Interviewer: What is the target, and what are we starting from? I have these sequences.

Target: MKKLSSLATMLAACVFAAACSPNVQADPVQPTQTRPAPMAPDFKGIDNWINSSPKNLQDLRGKVVLVEFWTYSCINCVRVMPHVKQWHAKYKDQGLVVIGVHTPEYGYEKKLSNLRAAVQRLGITYPVAQDNGYETWNAYGNRYWPAMYLIDQQGRIVYQHFGEGQYEETEAMIRTLLSSGSVSQRPATSR

Starting antibody Fv: VH: QVQLKESGPGLVQPSQTLSLTCTVSGFSLTKYMVNWVRQATGRGLEWMGGVLAQGIPSYNSALKSRLTITRDTSKSQVFLKMHSLQSEDTATYYCARFYYTNGPQGEMKAAWGQGTTVTVSS VL: DIQMTQSPASLSASLGETVTIECRASEDIRKYVAWYQQKPGKSPQLLIYNANKLHTGVPSRFSGSGSGTQYSLKINSLQSEDVASYFCQHPNIWSTTFGGGTKLELK

Backbone model:
């Protein structure tokens, strides 16, 4: 009976399909709140870096890292950018590292010369990682332009936001993370 | 009520500088890009450039050597200056706003001015 | 920069016919194509956005299709008020590009 096995499989699939109902309760959030936040994926398959040498998250332990996925022809990304630039300027000496992961939407956005020109036009001074192959985008499971991920001093993603808006909440999270790390940055060994 | 209105001289001489004004209402220049687009009689539309919500200009590469776009956000005005006019610059000049309500996945909106005709003639 | 190549440049058709206007992008533009109607002496008006989405208030006899580099505007059951020029556009804050246009006339 192969047909009986297929029917049993279909019945099991129907049970799982019912679990996908949008009227399912929100309790799945509570199990994730009792677990450590997931480790942020590293930067993978970066073609070129602009405004810095190559970075990796292991070397950024002890820093708060804001990873922003963007592309230079995206109007929503360009609208968000004054806020990101302001946070970089305001907090870089307090332990914030901003990394703009440029993941192209169009083929012409893959050209390094075009990206360098856009970085200059937009006045971006923080590191930019060229993600033409989508490897970093896919490692984060990202689906949006713009998207922001805040990574704590231990390398865990603790906050994320997709699209425009939520600037006050994002900045408040940056300050909270920076405050929690300031005591651990005072090594008695400096001399 | 989103509105855009072009104004400026209708007749200019070759080699002179064109100066046009786009006056907008119903939206803030600090939130929306405004574009300049021209159309010679019986011809297609040519995007000339625009000014982004942050005040950063964007130019058609073919025109940028003689084109300057600026704005005054307090007066809700966008300005176009184009140097070294020639007869092929005779056109109707439009200002326009193109945008998506929720980014590229959202609804696109477009608003155009009525246009102003500029003739470049000796 | 993206080039938009529009064809035909002019088109003559009878009332009640279905007409199709083509637009080809020089590379994949992911359906970010708008179509405009411009009646004589008037400003362009948006018909279609994102390749196939009808702008509010546009008659349903207008439709758009396509993906990648190939896009089309179709007018079913042509009416006299459809006499106009039609343009495709790839909107881009750094380099917006229009097709060359199609002038539609009645036979």
């Amino acid at each position: 009976m192969k047909k009986l096995s297929s029917l049993a499989t279909m019945l099991a699939a129907c049970v799982f399909a019912a679990a996908c109902s949008p009227n399912v309760q929100a309790d799945p959030v509570q199990p994730t709140q009792t677990r450590p936040a997931p480790m942020a994926p590293d930067f993978k398959g970066i073609d070129n870096w602009i405004n810095s040498s190559p970075k990796n998250l292991q070397d950024l332990r002890g820093k708060v890292v804001l990873v922003e996925f963007w592309t230079y022809s995206c109007i929503n990304c360009v609208r968000v950018m004054p806020h990101v630039k302001q946070w970089h300027a305001k907090y870089k000496d307090q332990g914030l590292v901003v990394i703009g992961v440029h993941t192209p939407e169009y083929g012409y956005e893959k050209k390094l010369s075009n990206l360098r020109a856009a970085v200059q036009r937009l006045g971006i001074t923080y590191p930019v990682a060229q993600d033409n192959g989508y490897e970093t985008w896919n490692a984060y499971g990202n689906r949006y332009w713009p998207a922001m991920y805040l990574i704590d001093q231990q390398g865990r993603i603790v906050y994320q936001h997709f699209g425009e808006g939520q600037y006050e909440e994002t900045e408040a999270m940056i300050r909270t993370l920076l405050s929690s790390g300031s005591v651990s940055q005072r090594p008695a060994t400096s001399r | 009520q989103v509105q855009l209105k072009e104004s400026g001289p209708g007749l200019v001489q070759p080699s002179q500088t064109l100066s046009l004004t786009c006056t907008v209402s119903g939206f803030s220049l600090t939130k929306y890009m405004v574009n300049w687009v021209r159309q010679a009689t019986g011809r297609g539309l040519e995007w000339m450039g625009g000014v982004l919500a942050q005040g950063i200009p964007s130019y058609n590469s073919a025109l940028k050597s003689r084109l300057t776009i600026t704005r005054d956000t307090s007066k809700s005005q966008v300005f176009l200056k184009m140097h070294s006019l020639q007869s092929e610059d005779t056109a109707t000049y439009y200002c326009a706003r193109f945008y998506y309500t929720n980014g590229p996945q959202g609804e696109m909106k477009a608003a155009w001015g009525q246009g102003t005709t500029v003739t470049v003639s000796s | 920069d993206i080039q938009m190549t529009q064809s035909p440049a002019s088109l003559s058709a009878s009332l009640g016919e279905t007409v199709t206007i083509e637009c080809r992008a020089s590379e994949d533009i992911r359906k970010y194509v708008a179509w405009y109607q411009q009646k004589p002496g008037k400003s362009p008006q948006l018909l279609i956005y994102n390749a196939n989405k009808l702008h509010t208030g546009v008659p349903s006899r207008f439709s758009g299709s396509g993906s990648g580099t190939q896009y089309s505007l179709k007018i079913n059951s042509l009416q006299s008020e459809d006499v106009a020029s039609y343009f495709c556009q790839h909107p881009n804050i750094w380099s917006t590009t229009f097709g060359g246009g199609t002038k539609l006339e009645l036979k």

Designer: It is a thioredoxin family protein from Pseudoxanthomonas. All structures and binding changes here are computed predictions, not experimental observations. Numbering runs sequentially along each chain.

Interviewer: Where does the antibody sit?

Designer: VL covers the target's Y72 to V78 and E105 to Y108 and reaches R121 and L122. VH meets V78, R79, P82 and L122.

Interviewer: What happens with P to R at VH position 104, plus I to V at VL 93 and W to Y at VL 94?

Designer: Predicted binding is sharply reduced. In CDR-H3, P104 only grazes the target's N76. In CDR-L3, I93 rests against I75 and V78, while W94 hydrogen-bonds to Y72's backbone and lies against Y72, S73, R121 and L122. Smaller side chains may underfill this surface, but the variant has no reliable placement to inspect.

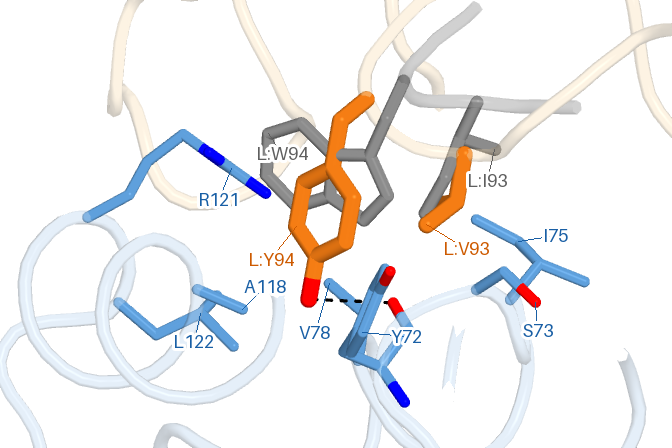
VL W to Y at 94 and I to V at 93 near target Y72, I75 and V78, with old side chains gray, new ones orange and target residues blue. Only one of the repeated predictions is pictured each time, with dashes for its possible hydrogen bonds; the discussion ignores those that don't recur across predictions.

Interviewer: And in VL, Y to W at position 32 with W to F at 94?

Designer: These are expected to hurt badly. Y32, in CDR-L1, hydrogen-bonds to the target's E105 and touches Y106. The swaps remove its hydroxyl and W94's ring NH, both hydrogen-bond donors, and no dependable pose emerges.

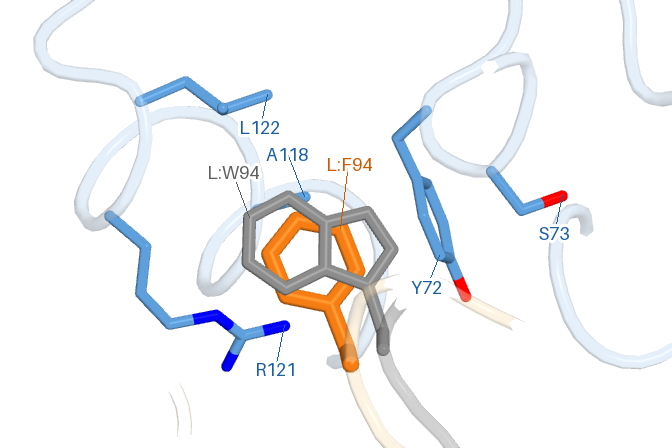
VL W to F at 94 near target Y72, R121 and L122.

Interviewer: What about N to W at VL position 92, I to W at 93 and W to E at 94?

Designer: Again, predicted binding is greatly reduced. N92 hydrogen-bonds to the target's S73 and Y108. The new rings may crowd CDR-L3 while glutamate gives up W94's broad face, though the new contacts are uncertain.

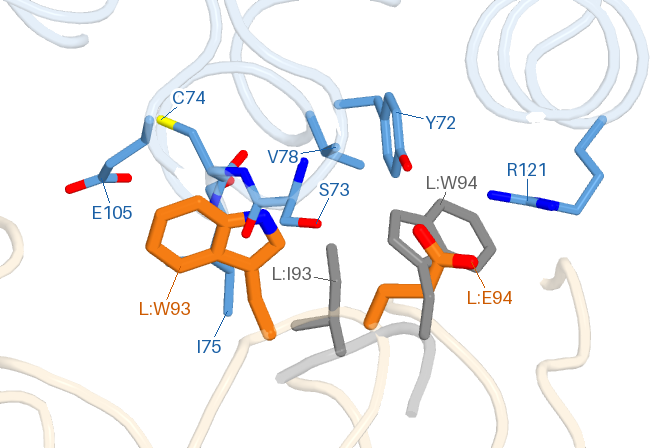
VL I to W at 93 and W to E at 94, overlaid on the parent pose near target Y72, I75 and V78.

Interviewer: Staying in VL, E to T at position 27, H to M at 90 and N to T at 92?

Designer: Predicted binding is heavily reduced. E27, in CDR-L1, bonds to the backbone of target Y108, and H90, in CDR-L3, leans on Y106. With N92 changed too, much of the hold on these tyrosines is probably disturbed, and the model cannot settle on a placement.

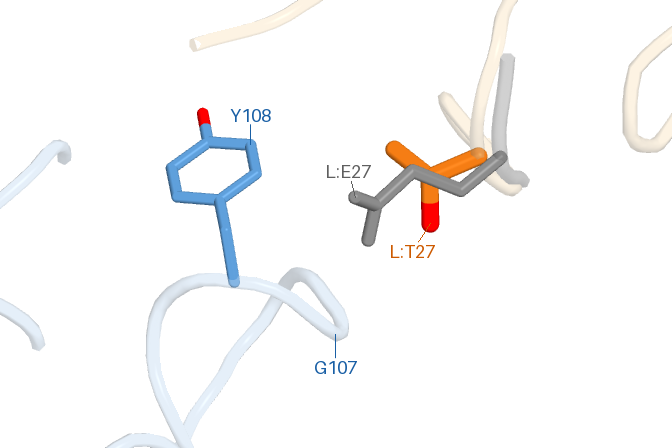
VL E to T at 27, overlaid on the parent pose near target G107 and Y108.

Interviewer: Q to W at VH position 54, with H to L at VL 90?

Designer: This pair is expected to hurt severely. Q54, in CDR-H2, bonds to the target's V78 backbone and touches P82. Tryptophan may be too bulky there, or leucine may lack histidine's polar ring. Without a trustworthy pose, either could be responsible.

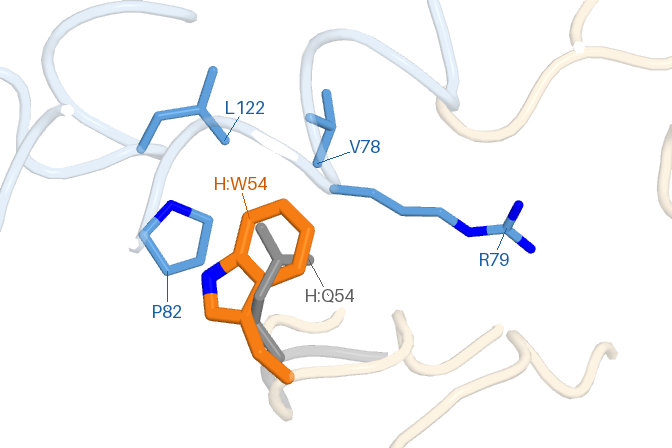
VH Q to W at 54, overlaid on the parent pose near target V78, R79 and P82.

Interviewer: R to N at VL position 30, with W to E at 94?

Designer: Predicted binding is much reduced. R30, in CDR-L1, forms a salt bridge with the target's E105, which neutral asparagine cannot do. W94's ring also goes, and the variant's placement is unresolved.

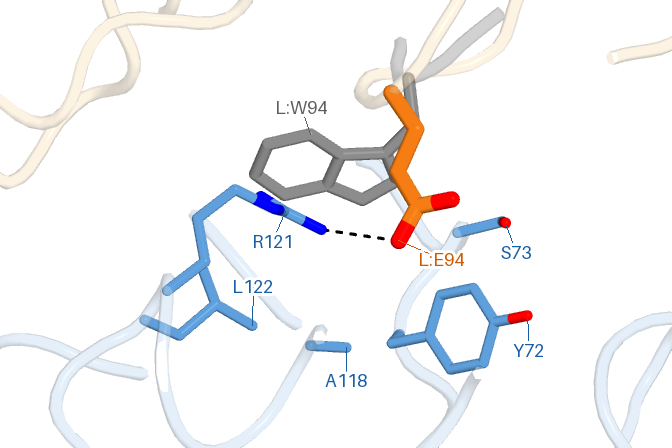
VL W to E at 94 near target Y72, R121 and L122.

Interviewer: I to L at VH position 56, and N to D at VL 92?

Designer: They are expected to hurt considerably. I56, in CDR-H2, touches the target's L122, and leucine is chemically similar. Aspartate may put an unwelcome charge beside S73 and Y108, but no convincing pose confirms that.

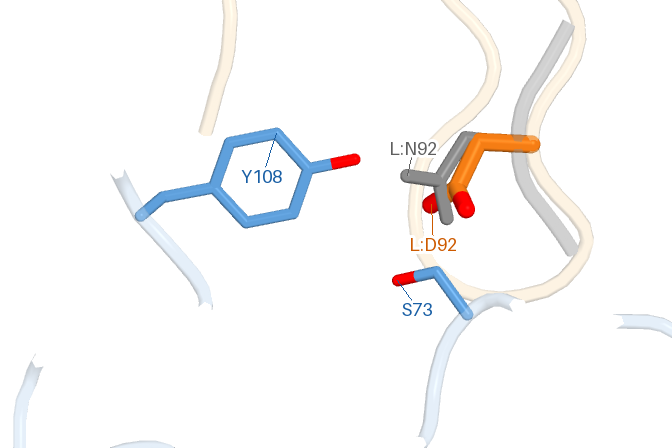
VL N to D at 92, overlaid on the parent pose near target S73 and Y108.

Interviewer: In VH, I to T at position 56 and N to D at 102, plus V to L at VL 33?

Designer: Predicted binding is reduced. The pose moves, T56 meets the target's R121 instead of L122, and VH L52 reaches V78. The other swaps, in CDR-H3 and CDR-L1, make no lasting contact, so losing the hydrophobic pairing with L122 is a plausible cause.

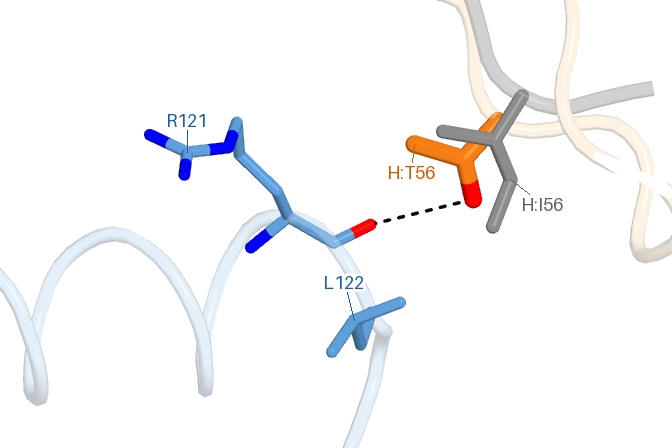
VH I to T at 56 near target R121 and L122.

Interviewer: In VL, E to D at position 27, Y to K at 32 and I to F at 93?

Designer: Predicted binding is essentially unchanged. In a shifted pose, D27 keeps the bond to the target's Y108, and F93 extends to S73 and C74. However, K32 keeps only Y106, and VH Q54 leaves P82. Gains and losses may cancel.

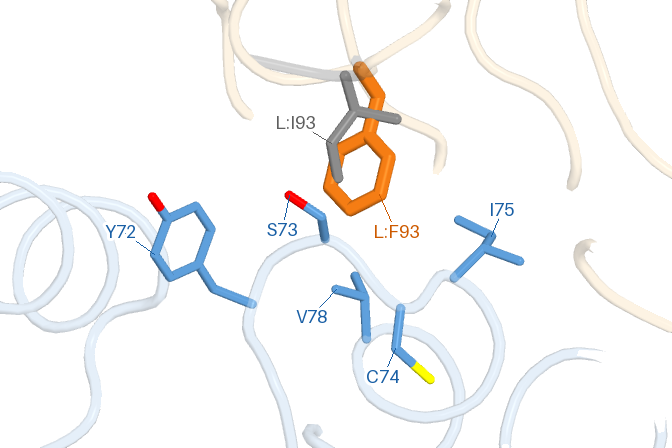
VL I to F at 93 near target S73, C74, I75 and V78, with the parent overlaid on the new pose.

Interviewer: In VH, I to L at position 56 with Y to S at 99?

Designer: Predicted binding is about unchanged, so the starting design remains the parent sequence. The pose shifts, but L56 still meets the target's L122, and position 99, in CDR-H3, merely brushes I75 instead of R79. Leucine being tolerated here points to VL D92 as the earlier problem.

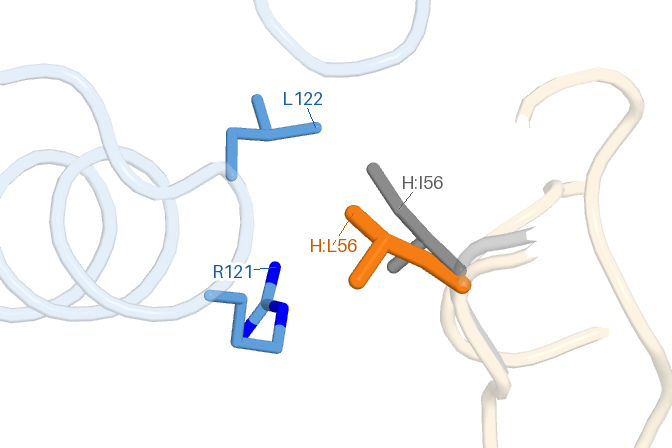
VH I to L at 56 near target R121 and L122, with the parent overlaid on the new pose.

Interviewer: Y to I at VH position 100, with Y to S at VL 32?

Designer: Predicted binding is improved, and this becomes the parent sequence. In CDR-H3, Y100 has no stable contact, whereas I100 meets the target's hydrophobic I75. S32 hydrogen-bonds to Y106 instead of E105. The smaller residues may let the antibody reseat, but their contributions cannot be separated.

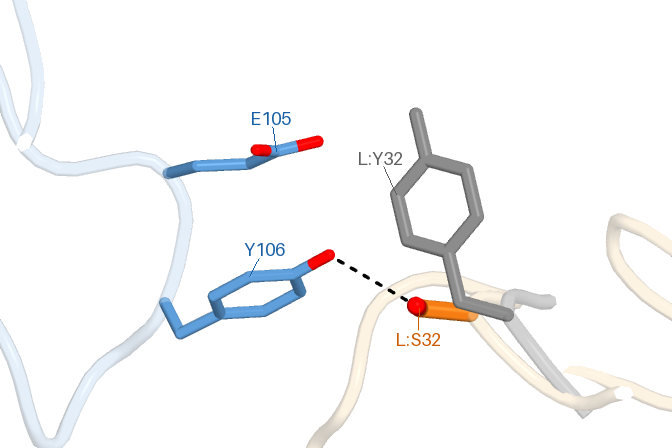
VL Y to S at 32 near target E105 and Y106.

Interviewer: In VH, A to E at position 53 and T to N at 101, plus N to M at VL 92?

Designer: These are expected to help, and all carry forward. The pose adjusts, and E53, in CDR-H2, makes a salt bridge with the target's R79 where alanine offers no steady contact. N101, in CDR-H3, newly skims I75 and N76. M92 trades hydrogen bonds to S73 and Y108 for packing, so a flexible, neutral side chain seems acceptable there.

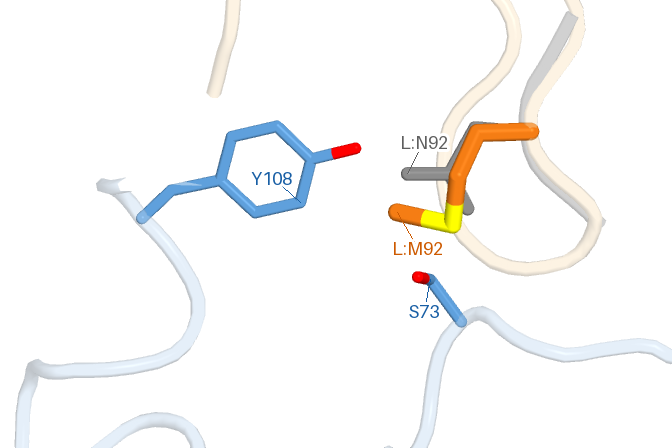
VL N to M at 92 near target S73 and Y108, with the parent overlaid on the new pose.

Interviewer: In VH, Y to L at position 99 and I to F at 100?

Designer: Predicted binding is roughly unchanged, and the parent sequence stays. L99 loses a faint contact with the target's R79, F100 touches I75 as lightly as isoleucine now does, and VH Q54 loses its bond to V78. The larger ring apparently adds little.

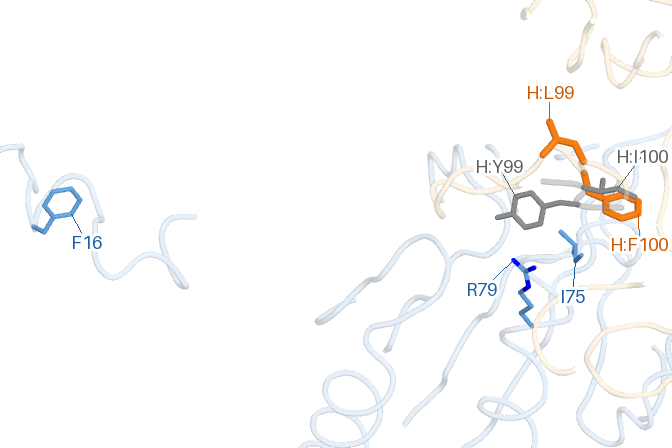
VH I to F at 100 and Y to L at 99 near target I75 and R79.

Interviewer: In VL, I to L at position 29 and S to N at 32?

Designer: Predicted binding is improved, giving a new parent sequence. Position 29, in CDR-L1, still only grazes the target's Y106, while N32 hydrogen-bonds to it where serine in the parent simply packs. As the pose shifts, VL E27 gains a backbone bond to G107 and VH I100 closes on I75. These may outweigh VH Q54 losing its V78 bond and VL M92 leaving Y108.

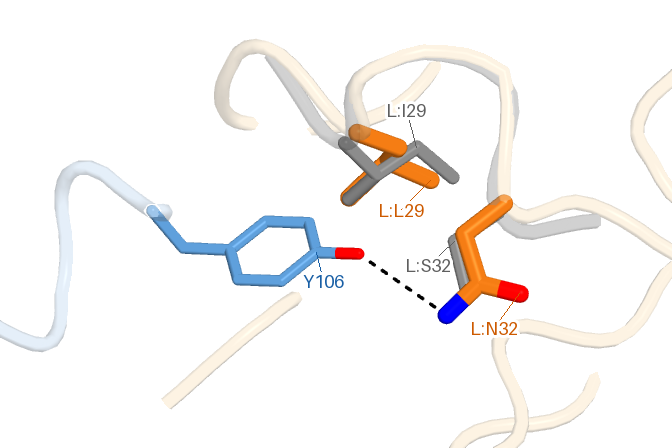
VL S to N at 32 and I to L at 29 near target Y106.

Interviewer: G to H at VH position 103, with N to D at VL 32?

Designer: This is expected to hurt, so neither swap is kept. H103 newly brushes the target's N76, and D32 still bonds to Y106. But the pose moves: VH I100 loses I75, VL E27 stops packing against G107, and VL M92 trades Y106 for Y108. Lost glycine flexibility in CDR-H3, or added negative charge near E105, could explain it.

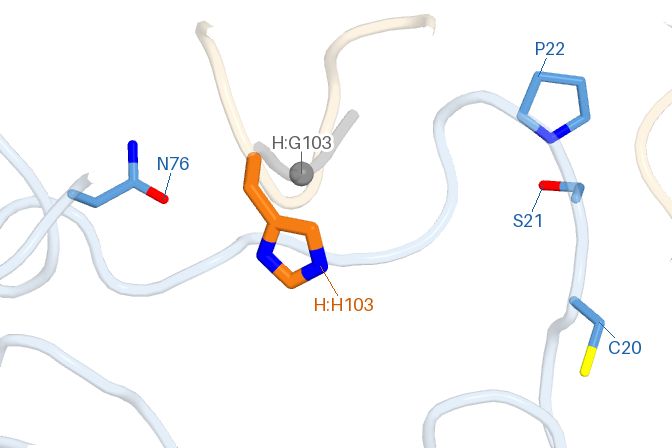
VH G to H at 103 near target C20, P22 and N76.

Interviewer: Which design is best overall?

Designer: The one carrying VH E53, I100 and N101 with VL L29, N32 and M92. Its predicted binding is greatly improved over the start, with a confidently modelled interface.

Final sequence: VH: QVQLKESGPGLVQPSQTLSLTCTVSGFSLTKYMVNWVRQATGRGLEWMGGVLEQGIPSYNSALKSRLTITRDTSKSQVFLKMHSLQSEDTATYYCARFYINNGPQGEMKAAWGQGTTVTVSS VL: DIQMTQSPASLSASLGETVTIECRASEDLRKNVAWYQQKPGKSPQLLIYNANKLHTGVPSRFSGSGSGTQYSLKINSLQSEDVASYFCQHPMIWSTTFGGGTKLELK

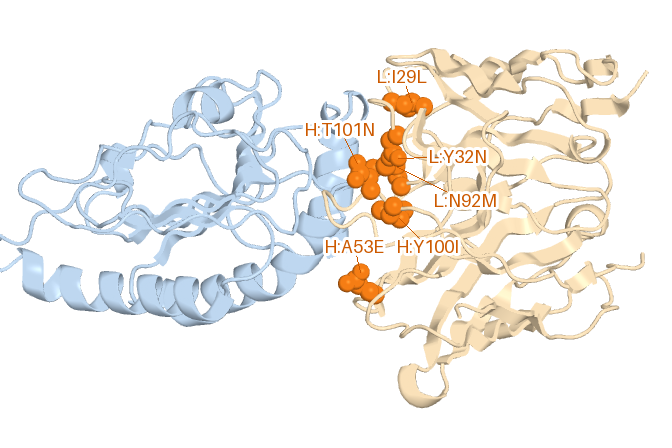
The whole final complex, with the target pale blue, the binder pale orange and side chains differing from the start as orange spheres.

Interviewer: So what does this target want from a binder?

Designer: The predictions favor VL side chains that surround its E105 to Y108 stretch: acidic E27, long basic R30, small neutral N32, H90's polar ring, flexible M92 and framework I2. They also favor hydrophobic VL I93 and VH I100 against I75, VL W94 spanning Y72, R121 and L122, and acidic VH E53 opposite R79.

They argue against replacing VL W94 or H90, putting aspartate at VL 32 or 92, or making VH 56 polar. Those swaps all come with others, so each warning is an inference.